Target, a DUF1488 domain-containing protein from Shewanella: MNQAIQFDNELTIIDNSVRFNAQQQGQVLVCVVSFADLQALNQQLNYANEVVSSENALQVFESLRFDIEELAEQQILDEQVNGQGEVHISA

Starting binder, a nanobody numbered sequentially along its chain: QVQLQESGGGLVQAGGSLRLSCAASGSIIRRYHVGWYRQAPGKQRELVAVIGGDLPNYADSVKGRFTISRDNAKNTVYLQMDSLRPEDTAVYYCNALRIVRPDDNYWGQGTQVTVSS

Predicted starting complex, target first:
């Protein structure tokens, strides 16, 4: 498998989730992380207990960006993509 | 493997300032949640400040007095400590961690900060 996966910086909020794109060999994959999963990841830091909502989701995502991108990369390499071409990232 | 080297501690009078540095080698520190913790004699270690991405978080006891920042070119995180109080006296430790890699949790050796009245 090609391990050269690139992530776009642009984020959108849809359906209580943050969406962003990954590219693998020119193919675009849509990555999705729900607010609930962002909150669960954030809580693993032991000092971050904020409830995640549309008001803070992008800020929380940016603080966790490298952790989230690593999770997404692993799922893409493991071919864990749903029937709609989406990568759903869970904590 | 990440190695962390703290510096900048010392003796300072109350009301003074110090800047602590945490220089990292072996990996790019920007990818980590980097924090400063402190431990006074007979007390539990407590969080002082942490930065993940560009988002800082502070303990209530230091808000408005301490500022955490990162210099990516120098692979270094700083803690600017202003308006120091005797209660800030402690050994200060740098920590770097990644949530998704439990083995990526690194500590420095600590630097003493002593604030005299």
């Amino acid at each position: 498998m090609n391990q050269a996966i690139q992530f776009d910086n642009e984020l959108t909020i849809i359906d209580n989730s943050v969406r962003f794109n990954a590219q693998q060999q020119g193919q675009v994959l849509v990555c999705v992380v729900s607010f609930a999963d962002l909150q669960a990841l954030n809580q693993q830091l032991n000092y971050a207990n904020e409830v995640v909502s549309s008001e803070n989701a992008l800020q929380v995502f940016e603080s966790l960006r490298f952790d989230i991108e690593e999770l997404a990369e692993q799922q893409i390499l493991d071919e864990q993509v749903n029937g709609q071409g989406e990568v759903h990232i869970s904590a | 493997q990440v190695q962390l080297q703290e510096s900048g501690g010392g003796l300072v009078q109350a009301g003074g300032s110090l800047r602590l540095s945490c220089a990292a080698s072996g990996s790019i520190i920007r990818r980590y949640h980097v924090g400063w913790y402190r431990q006074a004699p007979g007390k539990q270690r407590e969080l002082v400040a942490v930065i993940g991405g560009d988002l800082p978080n502070y303990a209530d006891s230091v808000k408005g007095r301490f500022t955490i920042s990162r210099d990516n070119a120098k692979n270094t995180v700083y803690l600017q400590m202003d308006s120091l109080r005797p209660e800030d006296t402690a050994v200060y430790y740098c920590n770097a961690l990644r949530i998704v890699r439990p083995d990526d949790n690194y500590w420095g050796q600590g630097t003493q900060v002593t604030v005299s009245s």

The target site is mostly helical, combining hydrophobic Leu41, Leu45, Leu64, Phe66 and Leu71 with acidic Asp67 and Glu70, while a loop supplies Tyr47. The nanobody meets it through its three binding loops, CDR1 to CDR3, and framework residue Leu47.

Nothing is measured in a lab: both the structures and the effect of each change are computer predictions. Every step makes swaps in the best binder so far, called the parent sequence.

## Step 1: positions 97 and 100

What does L97F+V100F do in CDR3? It is predicted to strengthen binding, and both swaps enter the parent sequence. Binder Phe97 rests against target Leu45, which leucine only grazed. Binder Phe100 keeps valine's contacts with target Asp67 and Leu71, trading Glu70 for Leu41 and Gln44. The larger rings probably cover this hydrophobic patch better, although binder His33 leaves target Leu45 and binder Arg98 loses its salt bridge to target Asp67.

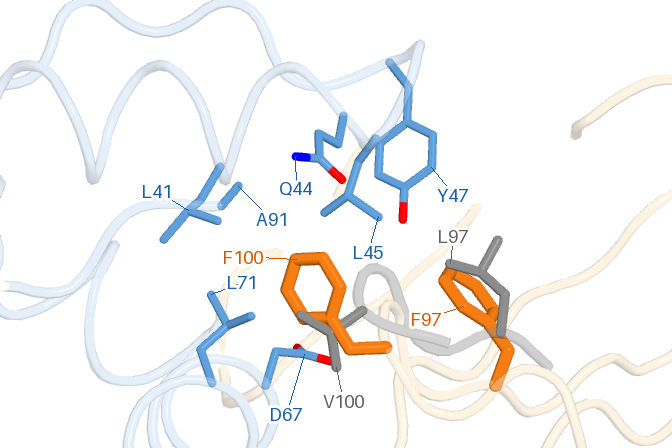
L97F+V100F, with old side chains gray, new ones orange, and target residues including Leu41, Leu45 and Leu71 blue. Dashes in these pictures mark polar contacts in a single prediction; some don't hold up in repeat predictions, and the text doesn't count them.

## Step 2: positions 33 and 99

How does H33L+I99H fare? The modelled interface deteriorates sharply, leaving no reliable pose. In the parent sequence, His33 of CDR1 hydrogen-bonds to target Asp67, while binder Ile99 lies against target Leu45 and Asp67. Leucine's side chain cannot make that bond, and histidine is more polar than isoleucine, so either swap could be responsible.

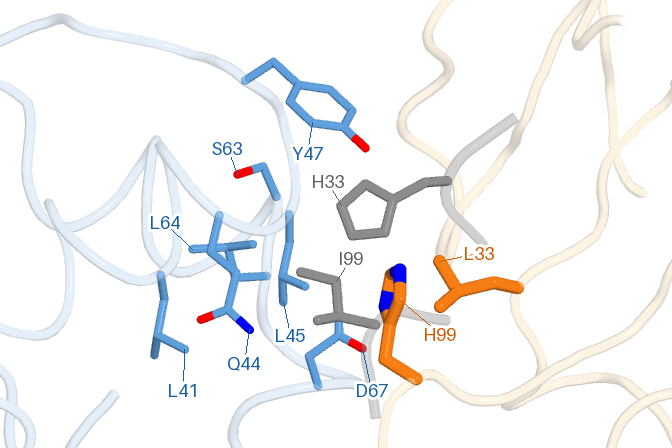
H33L+I99H beside target Leu45, Tyr47 and Asp67.

## Step 3: positions 99 and 101

What follows from I99E+R101Y? The variant is expected to be a much weaker binder, and its placement is uncertain. Glutamate would put a negative charge where binder Ile99 meets target Leu45 and Asp67, plausibly repelling the latter. Tyrosine also cannot reproduce binder Arg101's salt bridge to target Glu70.

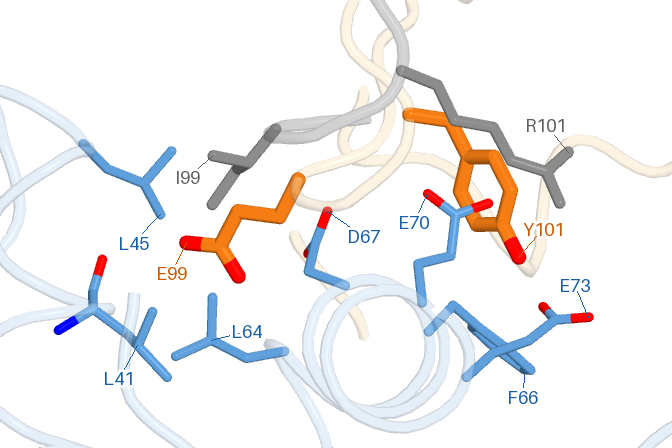
I99E+R101Y laid onto the parent's pose, near target Leu45, Asp67 and Glu70.

## Step 4: positions 97 and 100

What if both rings shrink, with F97A+F100V? This is predicted to weaken binding greatly, and no dependable pose emerges. The swaps remove the rings covering target Leu41, Leu45 and Leu71. Since the variant differs from the starting binder only by alanine in place of Leu97, that position appears to need some bulk.

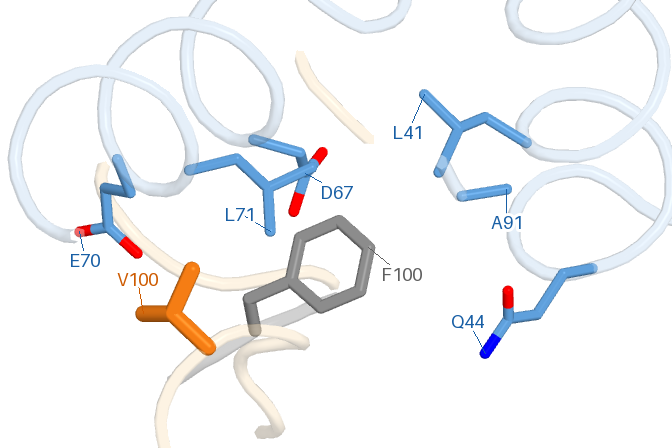
F100V among target Leu41, Gln44, Asp67 and Leu71.

## Step 5: positions 100 and 101

How does the site take F100E+R101S? The modelled interface deteriorates severely. Of phenylalanine's contacts, binder Glu100 retains only target Leu71. Binder Ser101 hydrogen-bonds to target Glu70 where arginine formed a salt bridge. Lost packing and a more negative loop facing an acidic helix are both likely costs.

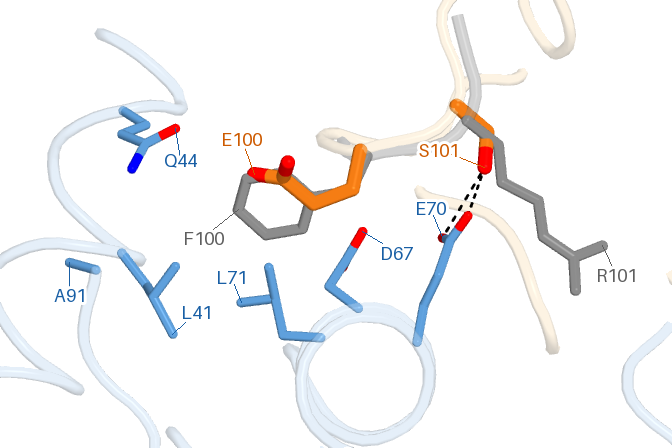
F100E+R101S with target Asp67, Glu70 and Leu71.

## Step 6: positions 98 and 100

What is the effect of R98T+F100M? The result is expected to be a weaker binder. Binder Arg98 pairs with target Glu70 and hydrogen-bonds to the backbone of target Phe66, whereas threonine merely brushes Asp67. Binder Met100 contacts target Asp67, Glu70 and Leu71 but misses Leu41 and Gln44, suggesting that a flexible chain covers this patch less fully than a ring.

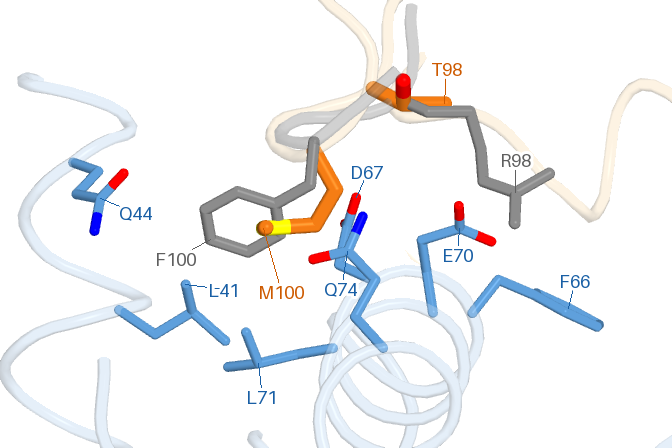
R98T+F100M near target Leu41, Phe66, Glu70 and Leu71.

## Step 7: positions 31 and 98

Where does R31I+R98K lead? Predicted binding is essentially unchanged, and the parent sequence stays. Binder Ile31 leans on target Phe66 as arginine did, so that contact may not need a charge. Binder Lys98 loses the hydrogen bond to target Phe66's backbone but preserves the salt bridge with Glu70, perhaps the more important interaction.

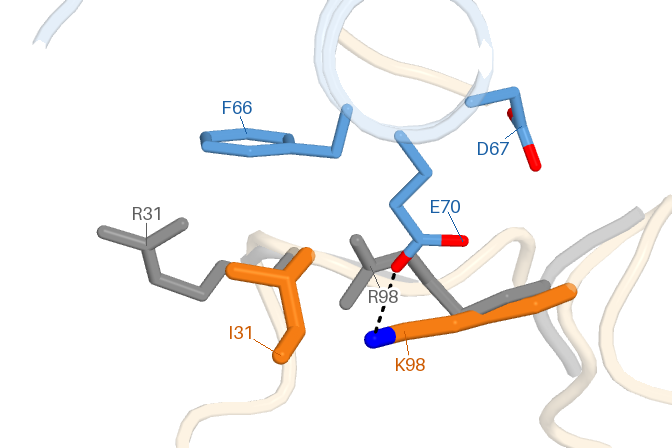
R31I+R98K alongside target Phe66, Asp67 and Glu70.

## Step 8: positions 33 and 101

What happens with H33K+R101N? The pair is predicted to weaken binding substantially. Binder Lys33 turns a hydrogen bond with target Asp67 into a salt bridge, while binder Asn101 replaces a salt bridge to target Glu70 with hydrogen bonds. The pose shifts: binder Arg31 moves from target Phe66 to Phe7, and binder Leu47 and Val50 leave target Tyr47. A new charge pair apparently cannot make up for the disruption.

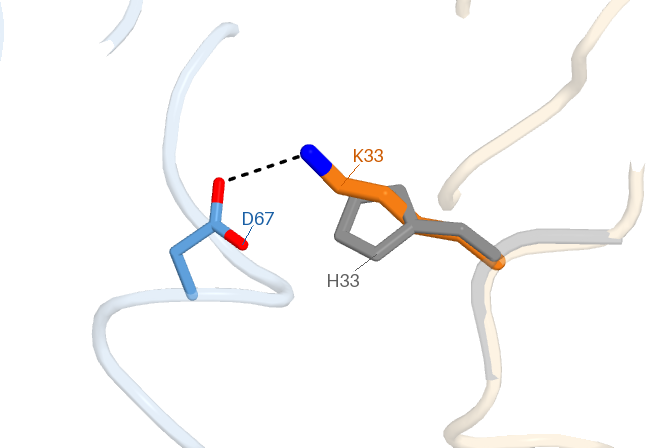
H33K and target Asp67, with the old binder laid onto the new pose.

## Step 9: positions 50 and 57

How does CDR2 respond to V50F+N57P? The modelled interface deteriorates drastically, with no trustworthy pose. Binder Val50 and Asn57 both sit against target Tyr47 in the parent sequence. Phenylalanine might crowd that ring, or proline might distort the binder's backbone.

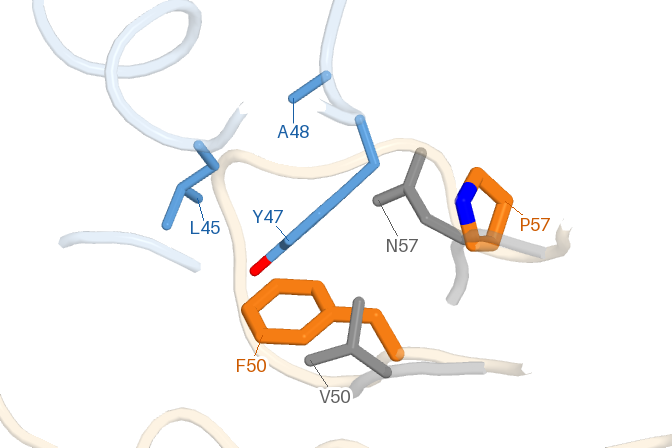
V50F+N57P laid onto the parent's pose, by target Leu45, Tyr47 and Ala48.

## Step 10: positions 33 and 57

What comes of H33Y+N57V? This is expected to be a far weaker binder, and it cannot be placed reliably. Tyrosine may be too long to reproduce binder His33's hydrogen bond to target Asp67. Valine meanwhile puts a branched, nonpolar side chain where binder Asn57 meets target Tyr47.

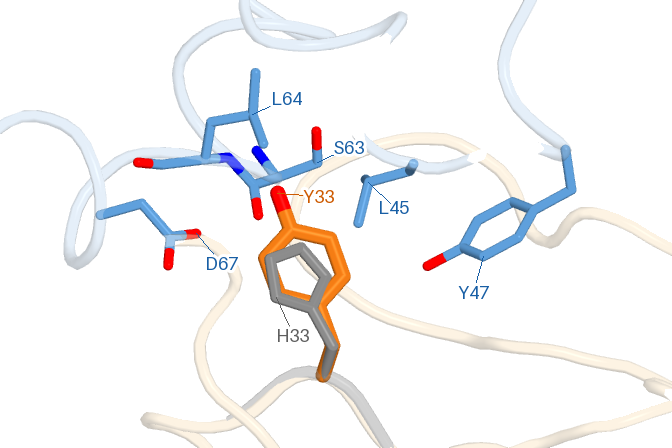
H33Y laid onto the parent's pose, amid target Tyr47, Leu64 and Asp67.

## Step 11: positions 57 and 98

What does N57T+R98G change? It is predicted to weaken binding by a wide margin. Binder Thr57 maintains asparagine's contact with target Tyr47. Binder Gly98, however, loses arginine's bonds to target Phe66 and Glu70 and scarcely reaches Asp67. That loss, perhaps with a floppier CDR3, is the likelier cause.

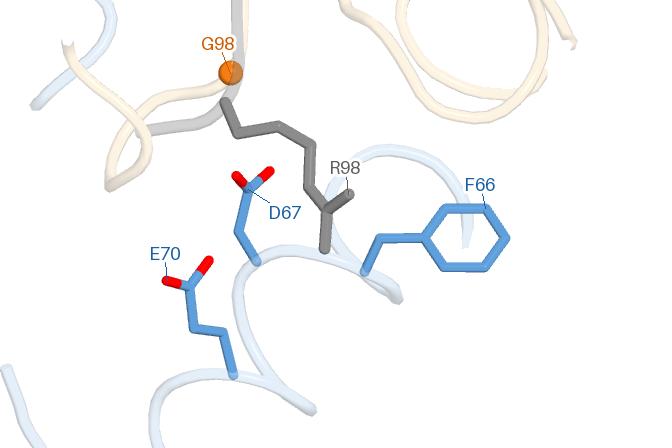
R98G facing target Phe66, Asp67 and Glu70.

## Step 12: positions 98 and 100

How do the tyrosines of R98Y+F100Y fare? The modelled interface deteriorates greatly, and the pose is unresolved. Binder Tyr98 lacks the charge that paired with target Glu70. Binder Tyr100 keeps a ring but adds a hydroxyl, which could be costly to bury near target Leu41 and Leu71.

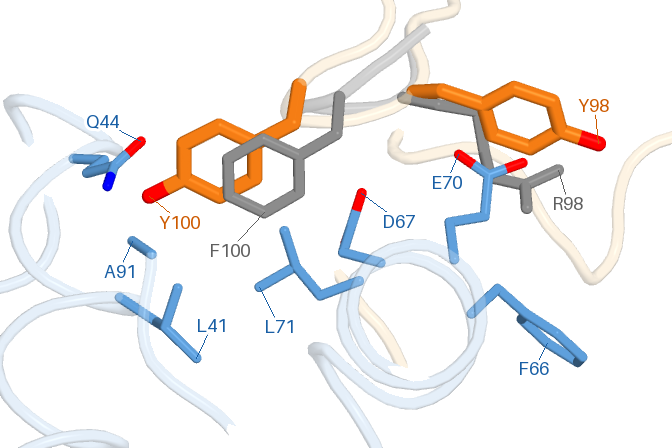
R98Y+F100Y laid onto the parent's pose, with target Leu41, Glu70 and Leu71.

## Step 13: positions 33 and 57

What about H33F+N57S? The variant is expected to be a much weaker binder, without a convincing pose. Phenylalanine is aromatic but lacks the ring nitrogens that let binder His33 bond to target Asp67. Serine shortens binder residue 57 and may reduce its contact with target Tyr47.

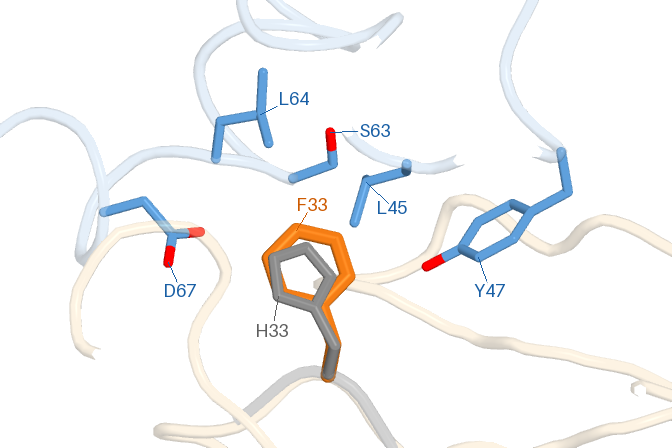
H33F laid onto the parent's pose, near target Tyr47, Leu64 and Asp67.

## Step 14: positions 57 and 99

What results from N57E+I99V? These swaps are predicted to weaken binding severely, and the contacts are uncertain. Binder Glu57 brings negative charge toward an acidic target. Valine, a carbon smaller than binder Ile99, may fill the space by target Leu45 and Asp67 less well.

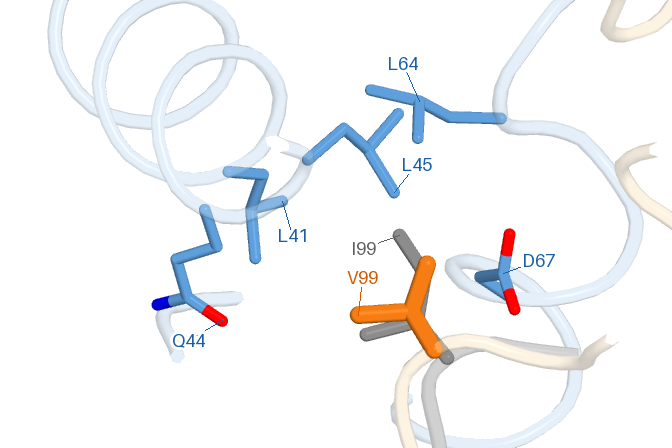
I99V next to target Leu41, Leu45 and Asp67.

## Step 15: positions 101 and 104

How does R101N+D104I play out in CDR3? The modelled interface improves, and both swaps join the parent sequence. Binder Asn101 gives up the salt bridge and only skims target Glu70, as does binder Ile104, where aspartate had no steady contact. Elsewhere, binder His33, Asn57 and Ala59 gain contacts with target Leu45, Ala48 and Tyr47 respectively, while binder Val50 leaves Tyr47. Removing an acid near target Glu70 may ease repulsion, but the local contacts do not clearly explain the gain.

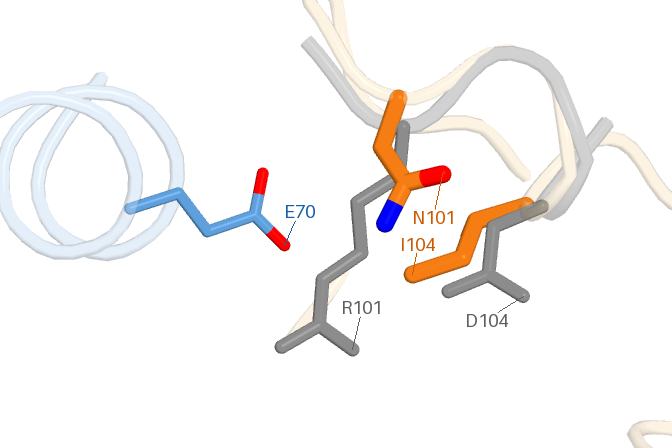
R101N+D104I beside target Glu70.

## Step 16: positions 33 and 97

What do the tryptophans of H33W+F97W do? They are predicted to weaken binding greatly, leaving no credible pose. In the parent sequence, His33 and Phe97 both touch target Leu45, and the histidine bonds to target Asp67. Two bulkier rings may overfill that shared space.

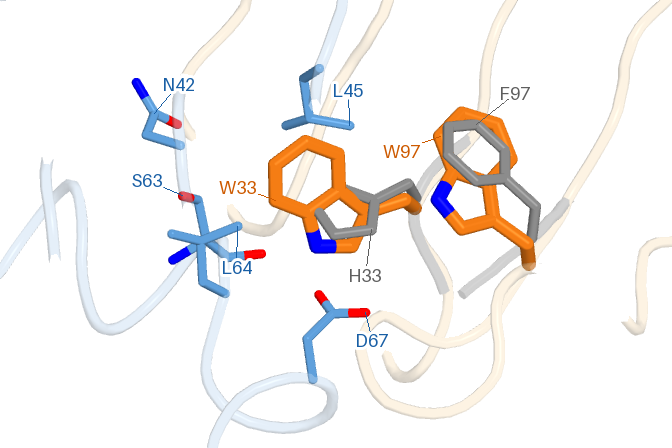
H33W+F97W laid onto the parent's pose, around target Leu45, Leu64 and Asp67.

## Step 17: positions 100 and 101

What if F100V+N101R restores two starting residues? The design is expected to be a weaker binder. Binder Arg101 regains its salt bridge to target Glu70. Binder Val100 contacts target Asp67, Glu70 and Leu71 but falls short of Leu41 and Gln44, and binder Asn57 leaves target Tyr47. The recovered bridge seems not to offset the lost packing.

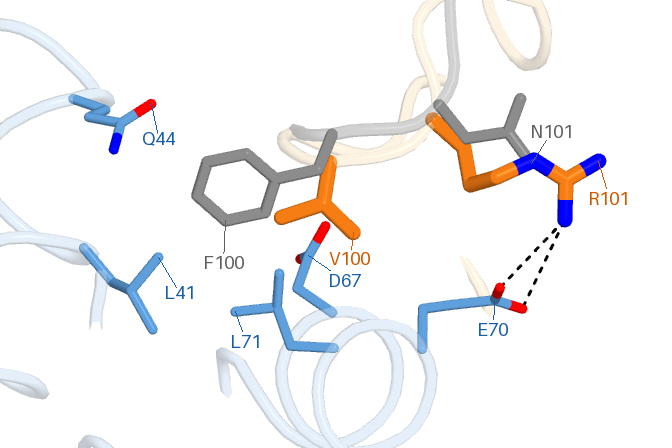
F100V+N101R with target Leu41, Gln44 and Glu70.

## Step 18: positions 30 and 100

How does R30E+F100V compare? The modelled interface deteriorates. Binder residue 30, in CDR1, only grazes target Phe66 before and after, while binder Val100 again misses target Leu41 and Gln44. This recurring loss points toward the missing ring, although the charge reversal could contribute.

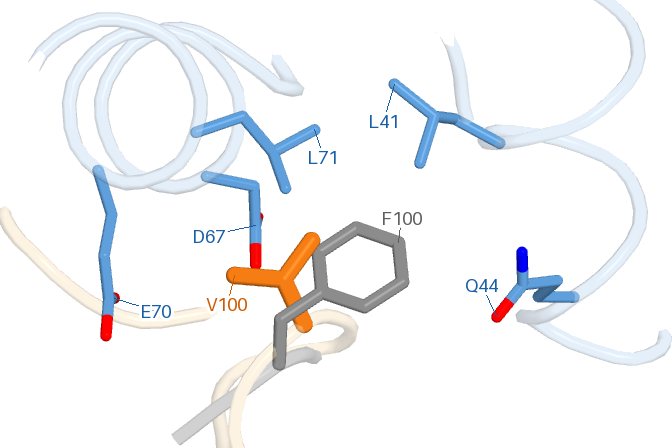
F100V by target Leu41, Gln44 and Leu71.

## Step 19: positions 54 and 56

What does D54T+P56A do in CDR2? It is predicted to strengthen binding, and both swaps are kept. Their own contacts are faint: binder Thr54 brushes target Ser63 as well as the Gln59 that aspartate reached, and binder Ala56 newly grazes target Tyr47. However, binder His33 gains packing with target Tyr47 and Leu64, plus a hydrogen bond to that tyrosine. Binder Leu47 and Asn57 leave target Tyr47, and binder Leu55 leaves target Ser63. Removing a rigid proline and a charge may let the loop settle differently.

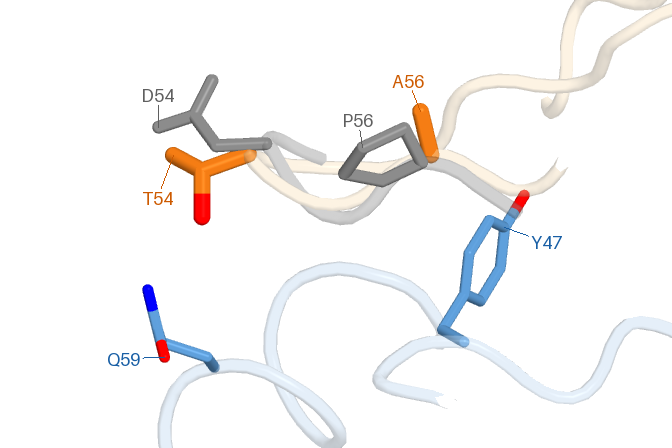
D54T+P56A near target Tyr47 and Gln59.

## What does this target want from a binder?

The best design carries D54T+P56A+L97F+V100F+R101N+D104I. Its interface is confidently modelled, and it is expected to be a far stronger binder than the start.

Its sequence: QVQLQESGGGLVQAGGSLRLSCAASGSIIRRYHVGWYRQAPGKQRELVAVIGGTLANYADSVKGRFTISRDNAKNTVYLQMDSLRPEDTAVYYCNAFRIFNPDINYWGQGTQVTVSS

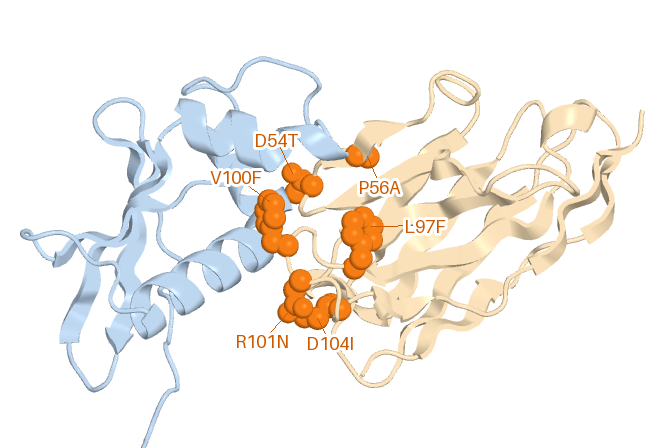
The whole final complex, with the target pale blue, the binder pale orange and side chains that differ from the start as orange spheres.

The predictions favor hydrophobic CDR3 side chains over the target's leucines: binder Phe97 and Ile99 on target Leu45, and binder Phe100 on target Leu41 and Leu71. Beside them, binder position 98 should offer a positive charge to target Glu70, apparently either arginine or lysine. A second salt bridge from binder position 101 is dispensable, at least alongside D104I.

They also favor histidine at binder position 33, where it hydrogen-bonds to target Asp67 and Tyr47 while fitting against Leu45 and Leu64. In CDR2, binder Val50 and Leu55 supply nonpolar contacts to target Tyr47, and binder Asn57 bonds to the backbone of target Leu45 and Asn46. Binder position 31 can cover target Phe66 with arginine or isoleucine.

The predictions disfavor acids at binder positions 99 and 100, smaller side chains at 97 and 100, an uncharged residue at 98, and every tested replacement of His33. Because the swaps come in pairs, these preferences for individual positions remain inferences.